# Fitting a helical minibinder to the loops of thiamine phosphate synthase

This site on thiamine phosphate synthase from Chryseobacterium poses a mixed chemical problem. It is built mostly of loops, where hydrophobic side chains lie among charged ones, so a binder must cover the greasy surface without stranding polar groups away from water.

Target sequence: MILVITSEFTVPNETTVINQMFGEGLDVLHVRKPLISRNEMIDFLCKIDEAFYPRLALHTHHDLGKDNRISRIHYREADRKEKKYKPCKDGKNIISTSVHDISAYNTLEKEWEYAFISPFFPSISKKGYGENSMVMKNIGQRNNPDVKLIALGGIHPDNIQQVLETGVDGVALLGAIWGNDNPLSVFKQCLKL

Starting binder: PLTRTPEEFDGMTVQEMIAFMMYLAFQAEDADEEDAEHYREQAALLYQAIARRGEAVAEEVLRLALTGSLDEAFRIVEEIRRRKQ

Co-folded model of the target and the binder:
């Protein structure tokens, strides 16, 4: 699986690029925009082709999913631990969450489609900082057959093969896409690997 | 919660604006609904201050906020807090 997370800040032509990435084979887009209002989220979603709405996952404004056929909901680690999550009225929600170590991942039950595990790599702009995250060192302790494991954090074309060799079920891209002048090109490079 | 006026945002350096934008996004994601709205209102004021700096600066701030260090951003925000006395 290859996933992309939206920029949390304004990016020129972001929704145009999102529609193009879906046409190239993006599996899921995670809509994570903590600083926009409900109405601004509606405006953002309207610019995405409705054919792709089943492949969107909402981090905020979860109620927008019911009216727009967006069935994937992402719950942050704190909400998972406090059990502040539920399927929508028909039990059709597909839920995902985040963890920060493999032992937390190993405890997840099959109700979760997948979990992000982060950070895999430190910030690329801060070379030398966190060169070997504990996630990479401990990935061999994976012991959960029920929940897909998606690598997140510092992943780009030059290291994505190393990540896939750990046996993760997929990768999520963020900074490599939206920090580049040509985000579609970066995405297509990651697809080829 | 750390609050700033439009005039206080106008007094920030570009580095401080980047850090404060990152701080607001992190806080809004962790917050309950009432607190999240406060951070969104603060972000709207900050976006206006960034826009007053010109289009080139606005594009730079928003792009760099995506790739910046959260730890460094929090250190800068704490320095901003201390300068307020």
């Amino acid at each position: 699986m290859i996933l992309v997370i939206t920029s949390e800040f304004t990016v020129p032509n972001e929704t145009t690029v999102i529609n193009q990435m879906f046409g190239e084979g993006l599996d899921v887009l995670h809509v994570r925009k903590p600083l926009i209002s409900r109405n601004e989220m509606i405006d953002f979603l309207c610019k995405i082709d409705e054919a792709f709405y089943p492949r969107l996952a909402l981090h905020t404004h979860h109620d927008l999913g019911k009216d727009n056929r967006i069935s994937r909901i992402h719950y942050r680690e704190a909400d998972r631990k406090e059990k502040k999550y539920k399927p929508c009225k028909d039990g059709k929600n597909i839920i995902s969450t985040s963890v920060h170590d493999i032992s937390a991942y190993n405890t997840l039950e099959k109700e979760w489609e997948y979990a992000f595990i982060s950070p895999f790599f430190p910030s690329i702009s801060k070379k030398g900082y966190g060169e070997n995250s504990m996630v990479m060192k401990n990935i061999g302790q994976r012991n959960n057959p029920d929940v897909k494991l998606i690598a997140l954090g510092g992943i780009h074309p030059d290291n994505i093969q190393q990540v896939l060799e750990t046996g993760v079920d997929g990768v999520a891209l963020l900074g490599a896409i939206w920090g580049n002048d040509n985000p579609l090109s970066v995405f297509k490079q990651c697809l080829k690997l | 919660p750390l609050t700033r006026t439009p005039e206080e945002f106008d007094g920030m350096t570009v580095q401080e604006m980047i850090a404060f934008m990152m701080y607001l996004a992190f806080q809004a994601e962790d917050a309950d609904e009432e607190d999240a709205e406060h951070y969104r209102e603060q972000a709207a004021l900050l976006y206006q201050a960034i826009a007053r700096r010109g289009e080139a600066v606005a594009e730079e701030v928003l792009r760099l906020a995506l790739t910046g260090s959260l730890d460094e951003a929090f250190r800068i925000v704490e320095e901003i807090r201390r300068r307020k006395q």

Every structure and binding outcome here comes from computation, not experiment. Each mutant is made from the incumbent, the best design so far, and compared with it.

## p.Arg40Trp

Does p.Arg40Trp, in binder helix 3, strengthen binding?

Result: No, predicted binding gets far weaker. Binder Arg40 lies against target Leu35 and hydrogen-bonds to the backbone of Pro34 and Ile36, whereas the mutant has no reliable pose. A rigid indole probably cannot replace arginine's flexible reach.

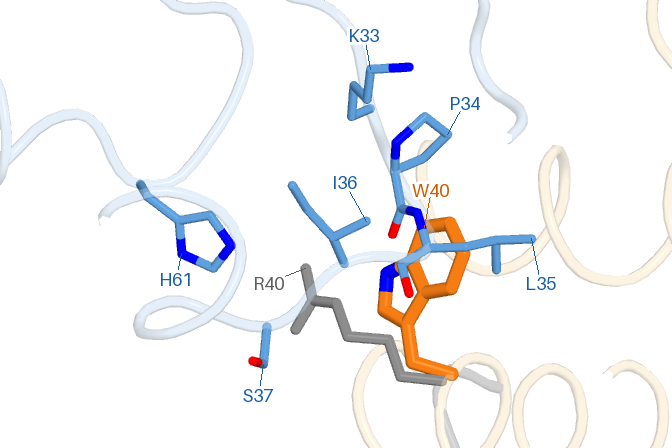
Mutant p.Arg40Trp is laid onto the incumbent's pose, with the old side chain gray, the new one orange, and target residues including Pro34, Leu35 and Ile36 blue. Throughout, dashed lines are the polar contacts of just the one model drawn; a bond that most other predictions lack is treated as absent in the text.

## p.Ser69Tyr

Were the binder to carry the loop mutation p.Ser69Tyr, how would it fare?

Result: Likely worse than the incumbent, by prediction. Binder Ser69 only grazes target Lys126. Tyrosine finds no lasting partner and the binder sits differently, though so faint a lost contact hardly explains the decline.

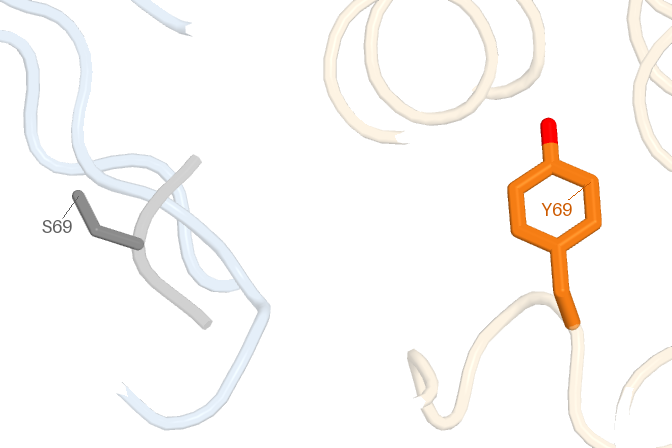
For p.Ser69Tyr, the old binder is laid onto the new pose, with no target residue near enough to draw.

## p.Ala25Lys

Would p.Ala25Lys, in helix 2, compromise the binder's hold?

Result: Yes, the modelled hold is far weaker. Binder Ala25 nestles against target Phe9 and Leu35, and with lysine no convincing placement emerges. This hydrophobic spot seems to lack room for a long, charged side chain.

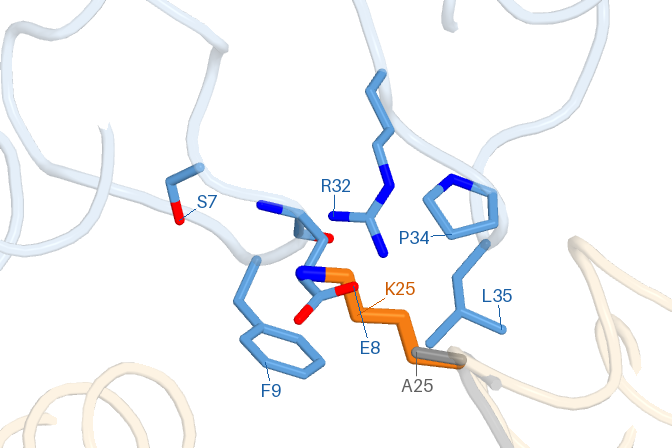
Mutant p.Ala25Lys is laid onto the incumbent's pose beside target Phe9, Pro34 and Leu35.

## p.Met21Phe and p.Glu29Met

What would you expect p.Met21Phe and p.Glu29Met, both in helix 2, to do to binding?

Result: Weaken it greatly, the prediction says. Binder Met21 rests on target Phe9, while binder Glu29 forms a salt bridge with target Arg32 and also contacts Pro34 and Arg76. The mutant cannot be placed with confidence; added bulk, lost charge or both could be responsible.

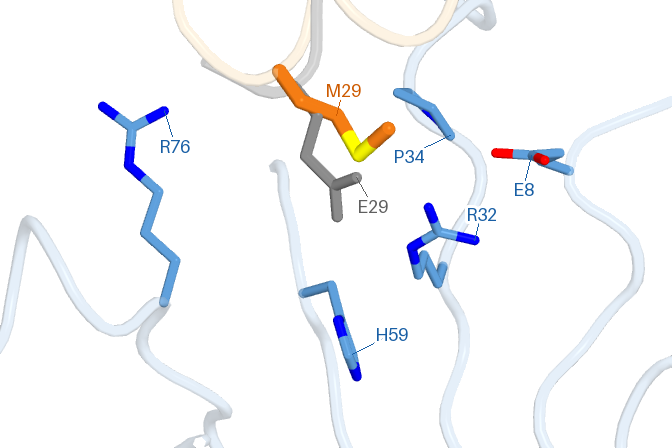
The p.Glu29Met mutation is laid onto the incumbent's pose near target Glu8, Arg32, Pro34 and Arg76.

## p.Tyr47Arg

Would p.Tyr47Arg, in helix 3, tighten or loosen the grip?

Result: Tighten it, as modelled. Binder Tyr47 merely brushes target Phe9 and Thr10, but arginine makes a salt bridge with target Glu40. Trading a marginal contact for a charge pair plausibly explains the gain, and this mutant becomes the incumbent.

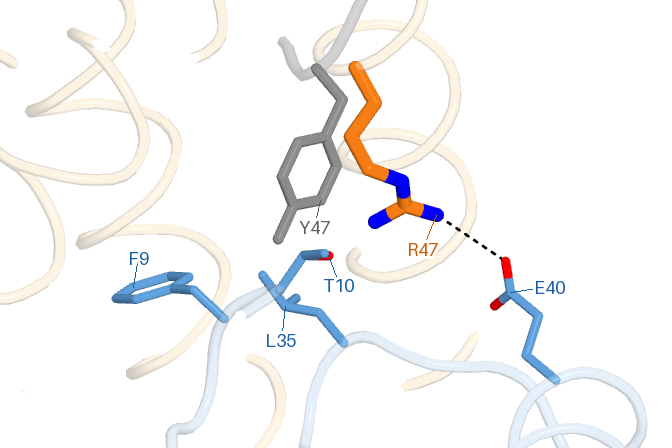
The p.Tyr47Arg mutation appears with target Phe9, Thr10, Leu35 and Glu40.

## p.Ala25Tyr and p.Arg40Ser

Do p.Ala25Tyr and p.Arg40Ser together strengthen binding?

Result: No, computed binding gets far weaker, with no dependable pose. Both original binder residues touch target Leu35. Tyrosine may crowd that surface and serine may fall short of the nearby backbone, but their effects cannot be separated.

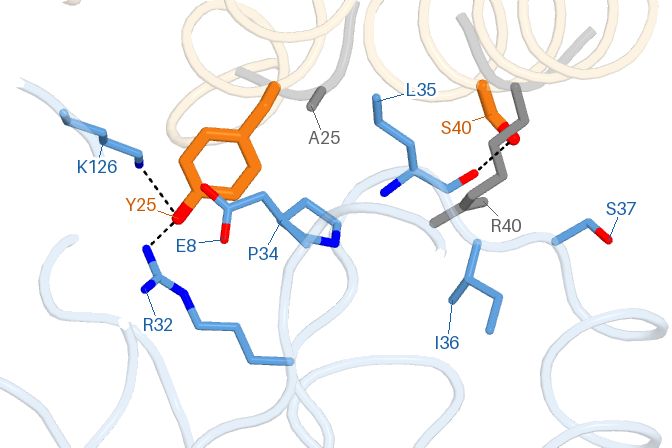
The p.Ala25Tyr and p.Arg40Ser mutations appear with target Arg32, Pro34, Leu35 and Ile36.

## p.Leu24Phe

Were helix 2 to carry p.Leu24Phe, how would the binder fare?

Result: Far worse than the incumbent, by prediction. Binder Leu24 packs against target Leu35, which phenylalanine scarcely reaches. Both side chains are hydrophobic, so branched leucine presumably fits where a flat ring does not.

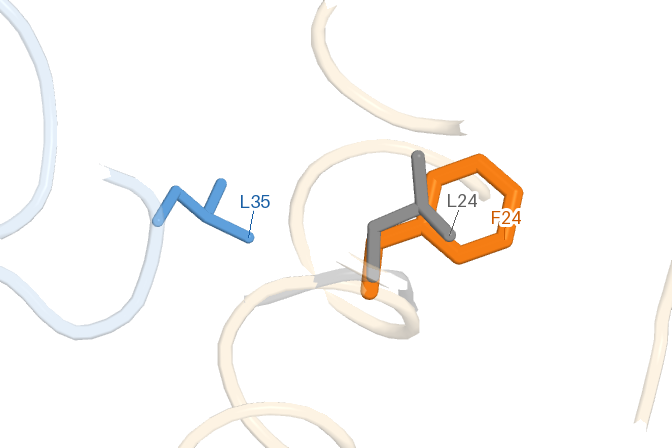
The p.Leu24Phe mutation appears beside target Leu35.

## p.Asp30Asn and p.Ala31Ser

Would p.Asp30Asn and p.Ala31Ser, where helix 2 runs into a loop, compromise the hold?

Result: Unlikely; the predicted hold tightens, and the incumbent takes on both mutations. The backbone hydrogen bond with target Arg76 moves from binder residue 30 to residue 31, formerly a glancing contact, leaving Asn30 hardly touching. The junction may sit more comfortably this way, though neither mutation can be credited alone.

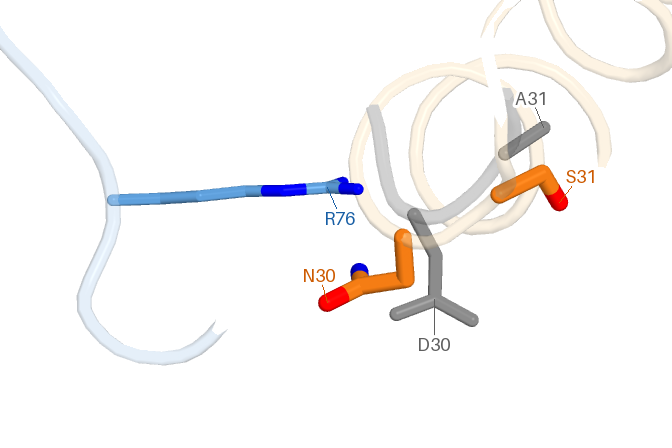
The p.Asp30Asn and p.Ala31Ser mutations appear beside target Arg76.

## p.Glu29Ile and p.Asn30His

What would you expect p.Glu29Ile and p.Asn30His to do to binding, if anything?

Result: Weaken it greatly, as computed. Binder Ile29 keeps the contacts with target Pro34 and Arg76 but loses both packing and salt bridge with Arg32, while binder His30, like asparagine, only skims Arg76. Binder Met21 also leaves target Leu35. New contacts, from binder Arg63 to target Asp181 and binder Leu66 to target Ser7, do not compensate. Losing Arg32 is a plausible cause, although histidine may contribute.

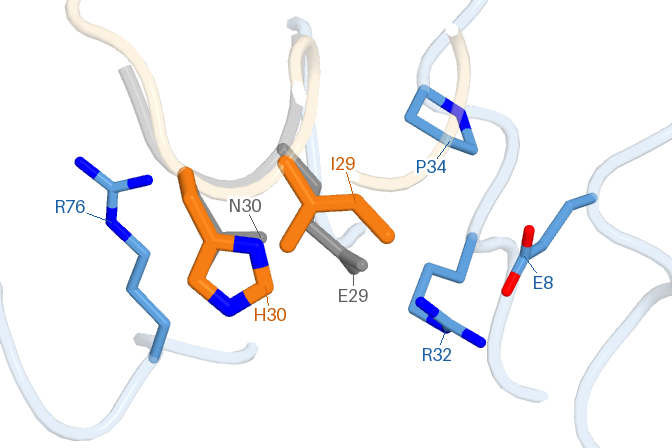
The p.Glu29Ile and p.Asn30His mutations appear with target Glu8, Arg32, Pro34 and Arg76.

## p.Asn30Glu

Would p.Asn30Glu tighten or loosen the grip?

Result: Neither, likely; predicted binding stays about the same, so Asn30 remains. Binder Glu30 makes a backbone hydrogen bond with target Arg76 but no salt bridge, and binder Arg40 gains a bond to the backbone of target Ile36. Extra hydrogen bonds need not improve a design.

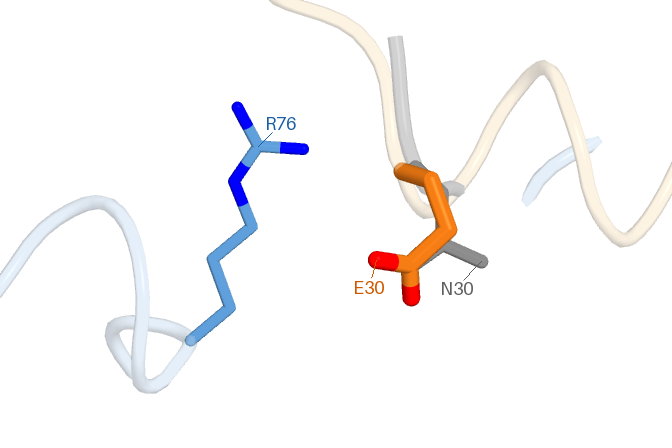
The p.Asn30Glu mutation appears beside target Arg76.

## p.Ile18Ala

Does p.Ile18Ala, in helix 2, strengthen binding?

Result: Yes, it strengthens predicted binding and joins the incumbent. Neither side chain touches the target steadily, but binder Arg47 gains a hydrogen bond to the backbone of target Leu35. The effect looks indirect, perhaps a small resettling of the helices.

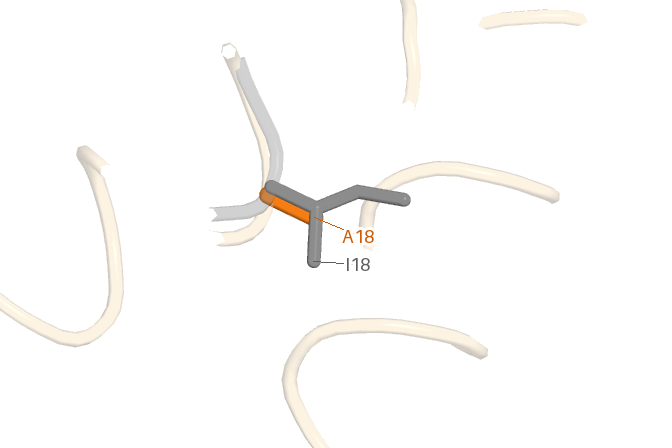
The p.Ile18Ala mutation appears with no target residue near enough to draw.

## p.Arg40Glu

Were the binder to carry p.Arg40Glu, how would it fare?

Result: Likely worse than the incumbent, as modelled. The new glutamate lies against target Leu35 and Ile36 but cannot donate arginine's hydrogen bond to the Pro34 backbone. Binder Arg47 also loses its bond to target Leu35. Packing alone seems a poor substitute for these polar anchors.

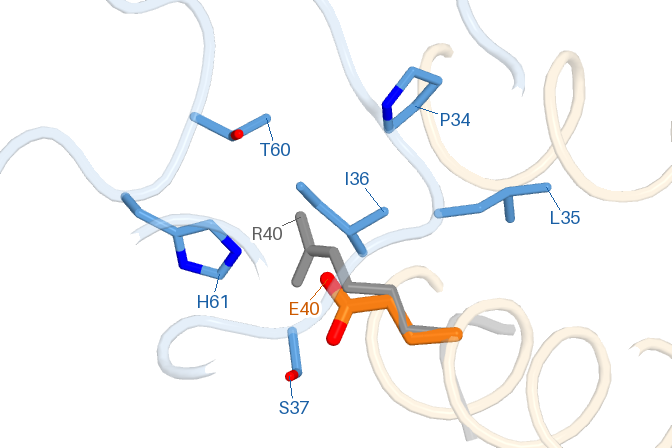
The p.Arg40Glu mutation appears with target Pro34, Leu35, Ile36 and Ser37.

## p.Ala65Ile and p.Thr67Lys

Would p.Ala65Ile and p.Thr67Lys, in helix 4, compromise the hold?

Result: Yes, the computed hold weakens. Binder residue 65 still meets target Phe9 but loses its backbone hydrogen bond with Lys126. Binder residue 67 swaps faint contacts with target Ser125 and Lys127 for an equally faint touch on Gly179. Elsewhere, binder Glu29 nears the like-charged target Glu8, and binder Arg47 loses its bond to target Leu35. This suggests a wider shift, attributable to either mutation or both.

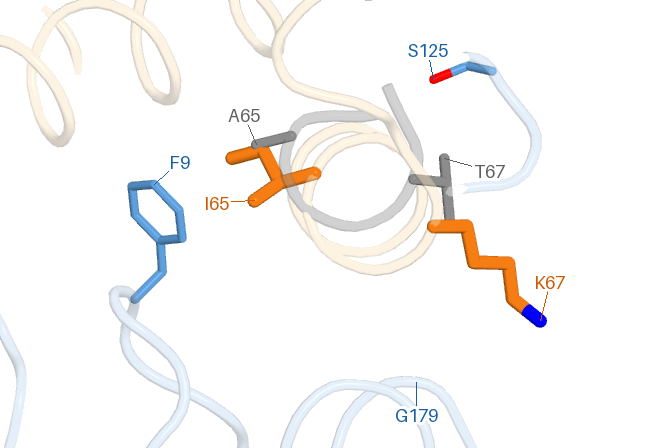
The p.Ala65Ile and p.Thr67Lys mutations appear with target Phe9, Ser125 and Gly179.

## p.Ala25Ile

What would you expect p.Ala25Ile to do to binding?

Result: Weaken it greatly, by prediction. Isoleucine keeps alanine's contacts with target Phe9 and Leu35 and adds Glu8 and Pro34, while binder Leu62 reaches Phe9. The added contacts do not explain the loss, but together with the lysine and tyrosine mutants, the outcome suggests that bulk here keeps helix 2 from seating well.

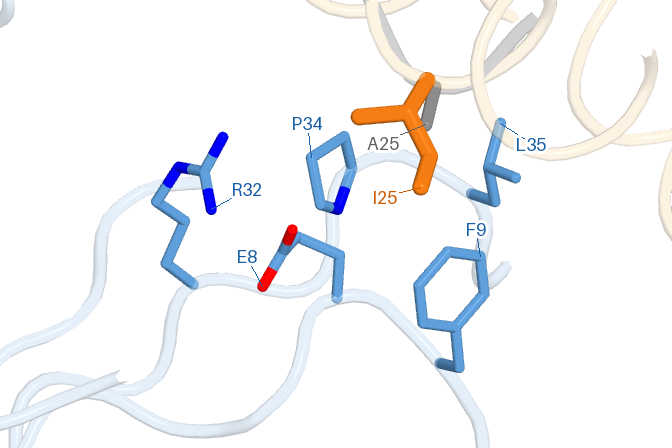
The p.Ala25Ile mutation appears with target Glu8, Phe9, Pro34 and Leu35.

## p.Glu29Leu

Would p.Glu29Leu tighten or loosen the grip?

Result: Loosen it, as modelled. Leucine preserves the packing against target Arg32 and Pro34 and the backbone hydrogen bond with Arg76. Only the salt bridge with Arg32 disappears, which suggests that the negative charge itself matters.

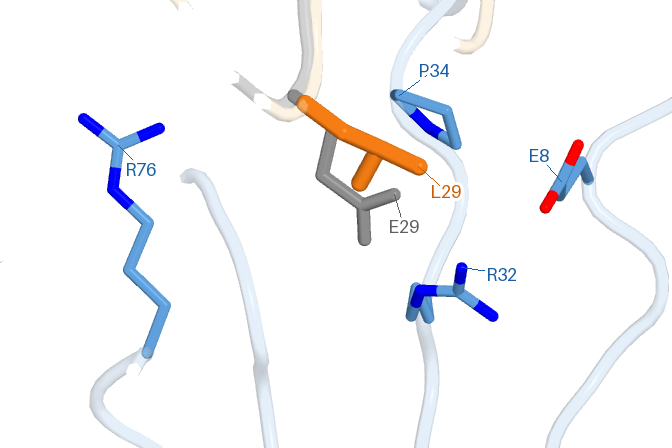
The p.Glu29Leu mutation appears with target Glu8, Arg32, Pro34 and Arg76.

## What does this target want from a binder?

The best design carries p.Ile18Ala, p.Asp30Asn, p.Ala31Ser and p.Tyr47Arg. It is predicted to bind far better than the start, with a confidently modelled interface.

Final binder: PLTRTPEEFDGMTVQEMAAFMMYLAFQAENSDEEDAEHYREQAALLRQAIARRGEAVAEEVLRLALTGSLDEAFRIVEEIRRRKQ

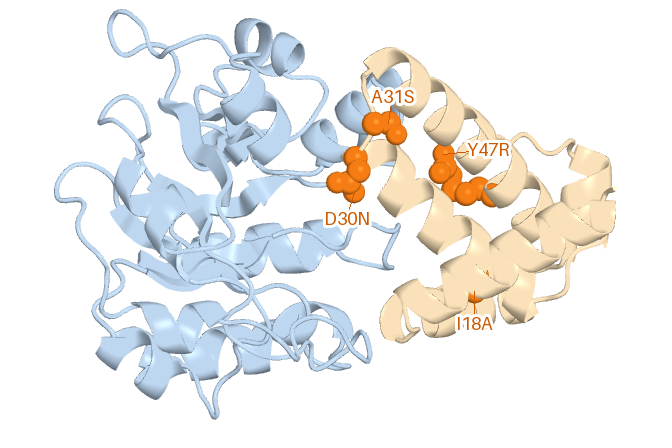
The whole final complex shows the target in pale blue, the binder in pale orange, and side chains that differ from the start as orange spheres.

The predictions favor a close-fitting hydrophobic face over target Phe9, Pro34 and Leu35, supplied by binder Met21, Leu24, Ala25, Ala28, Ala43, Ala65 and Leu66. Among the side chains tried, small alanine suits position 25 and branched leucine suits position 24.

Around that face, they favor an acid at binder position 29 for target Arg32, arginine at 40 for the target's loop backbone, and arginine at 47 for target Glu40 and the Leu35 backbone. They also favor binder Asn30 with Ser31 beside target Arg76, although glutamate does about as well at 30, and alanine over isoleucine at 18, outside the interface. They disfavor bulk at binder position 25, an aromatic ring at 24 or 69, the paired mutations at 65 and 67, and giving up the salt bridge at 29 or the hydrogen-bonding arginine at 40.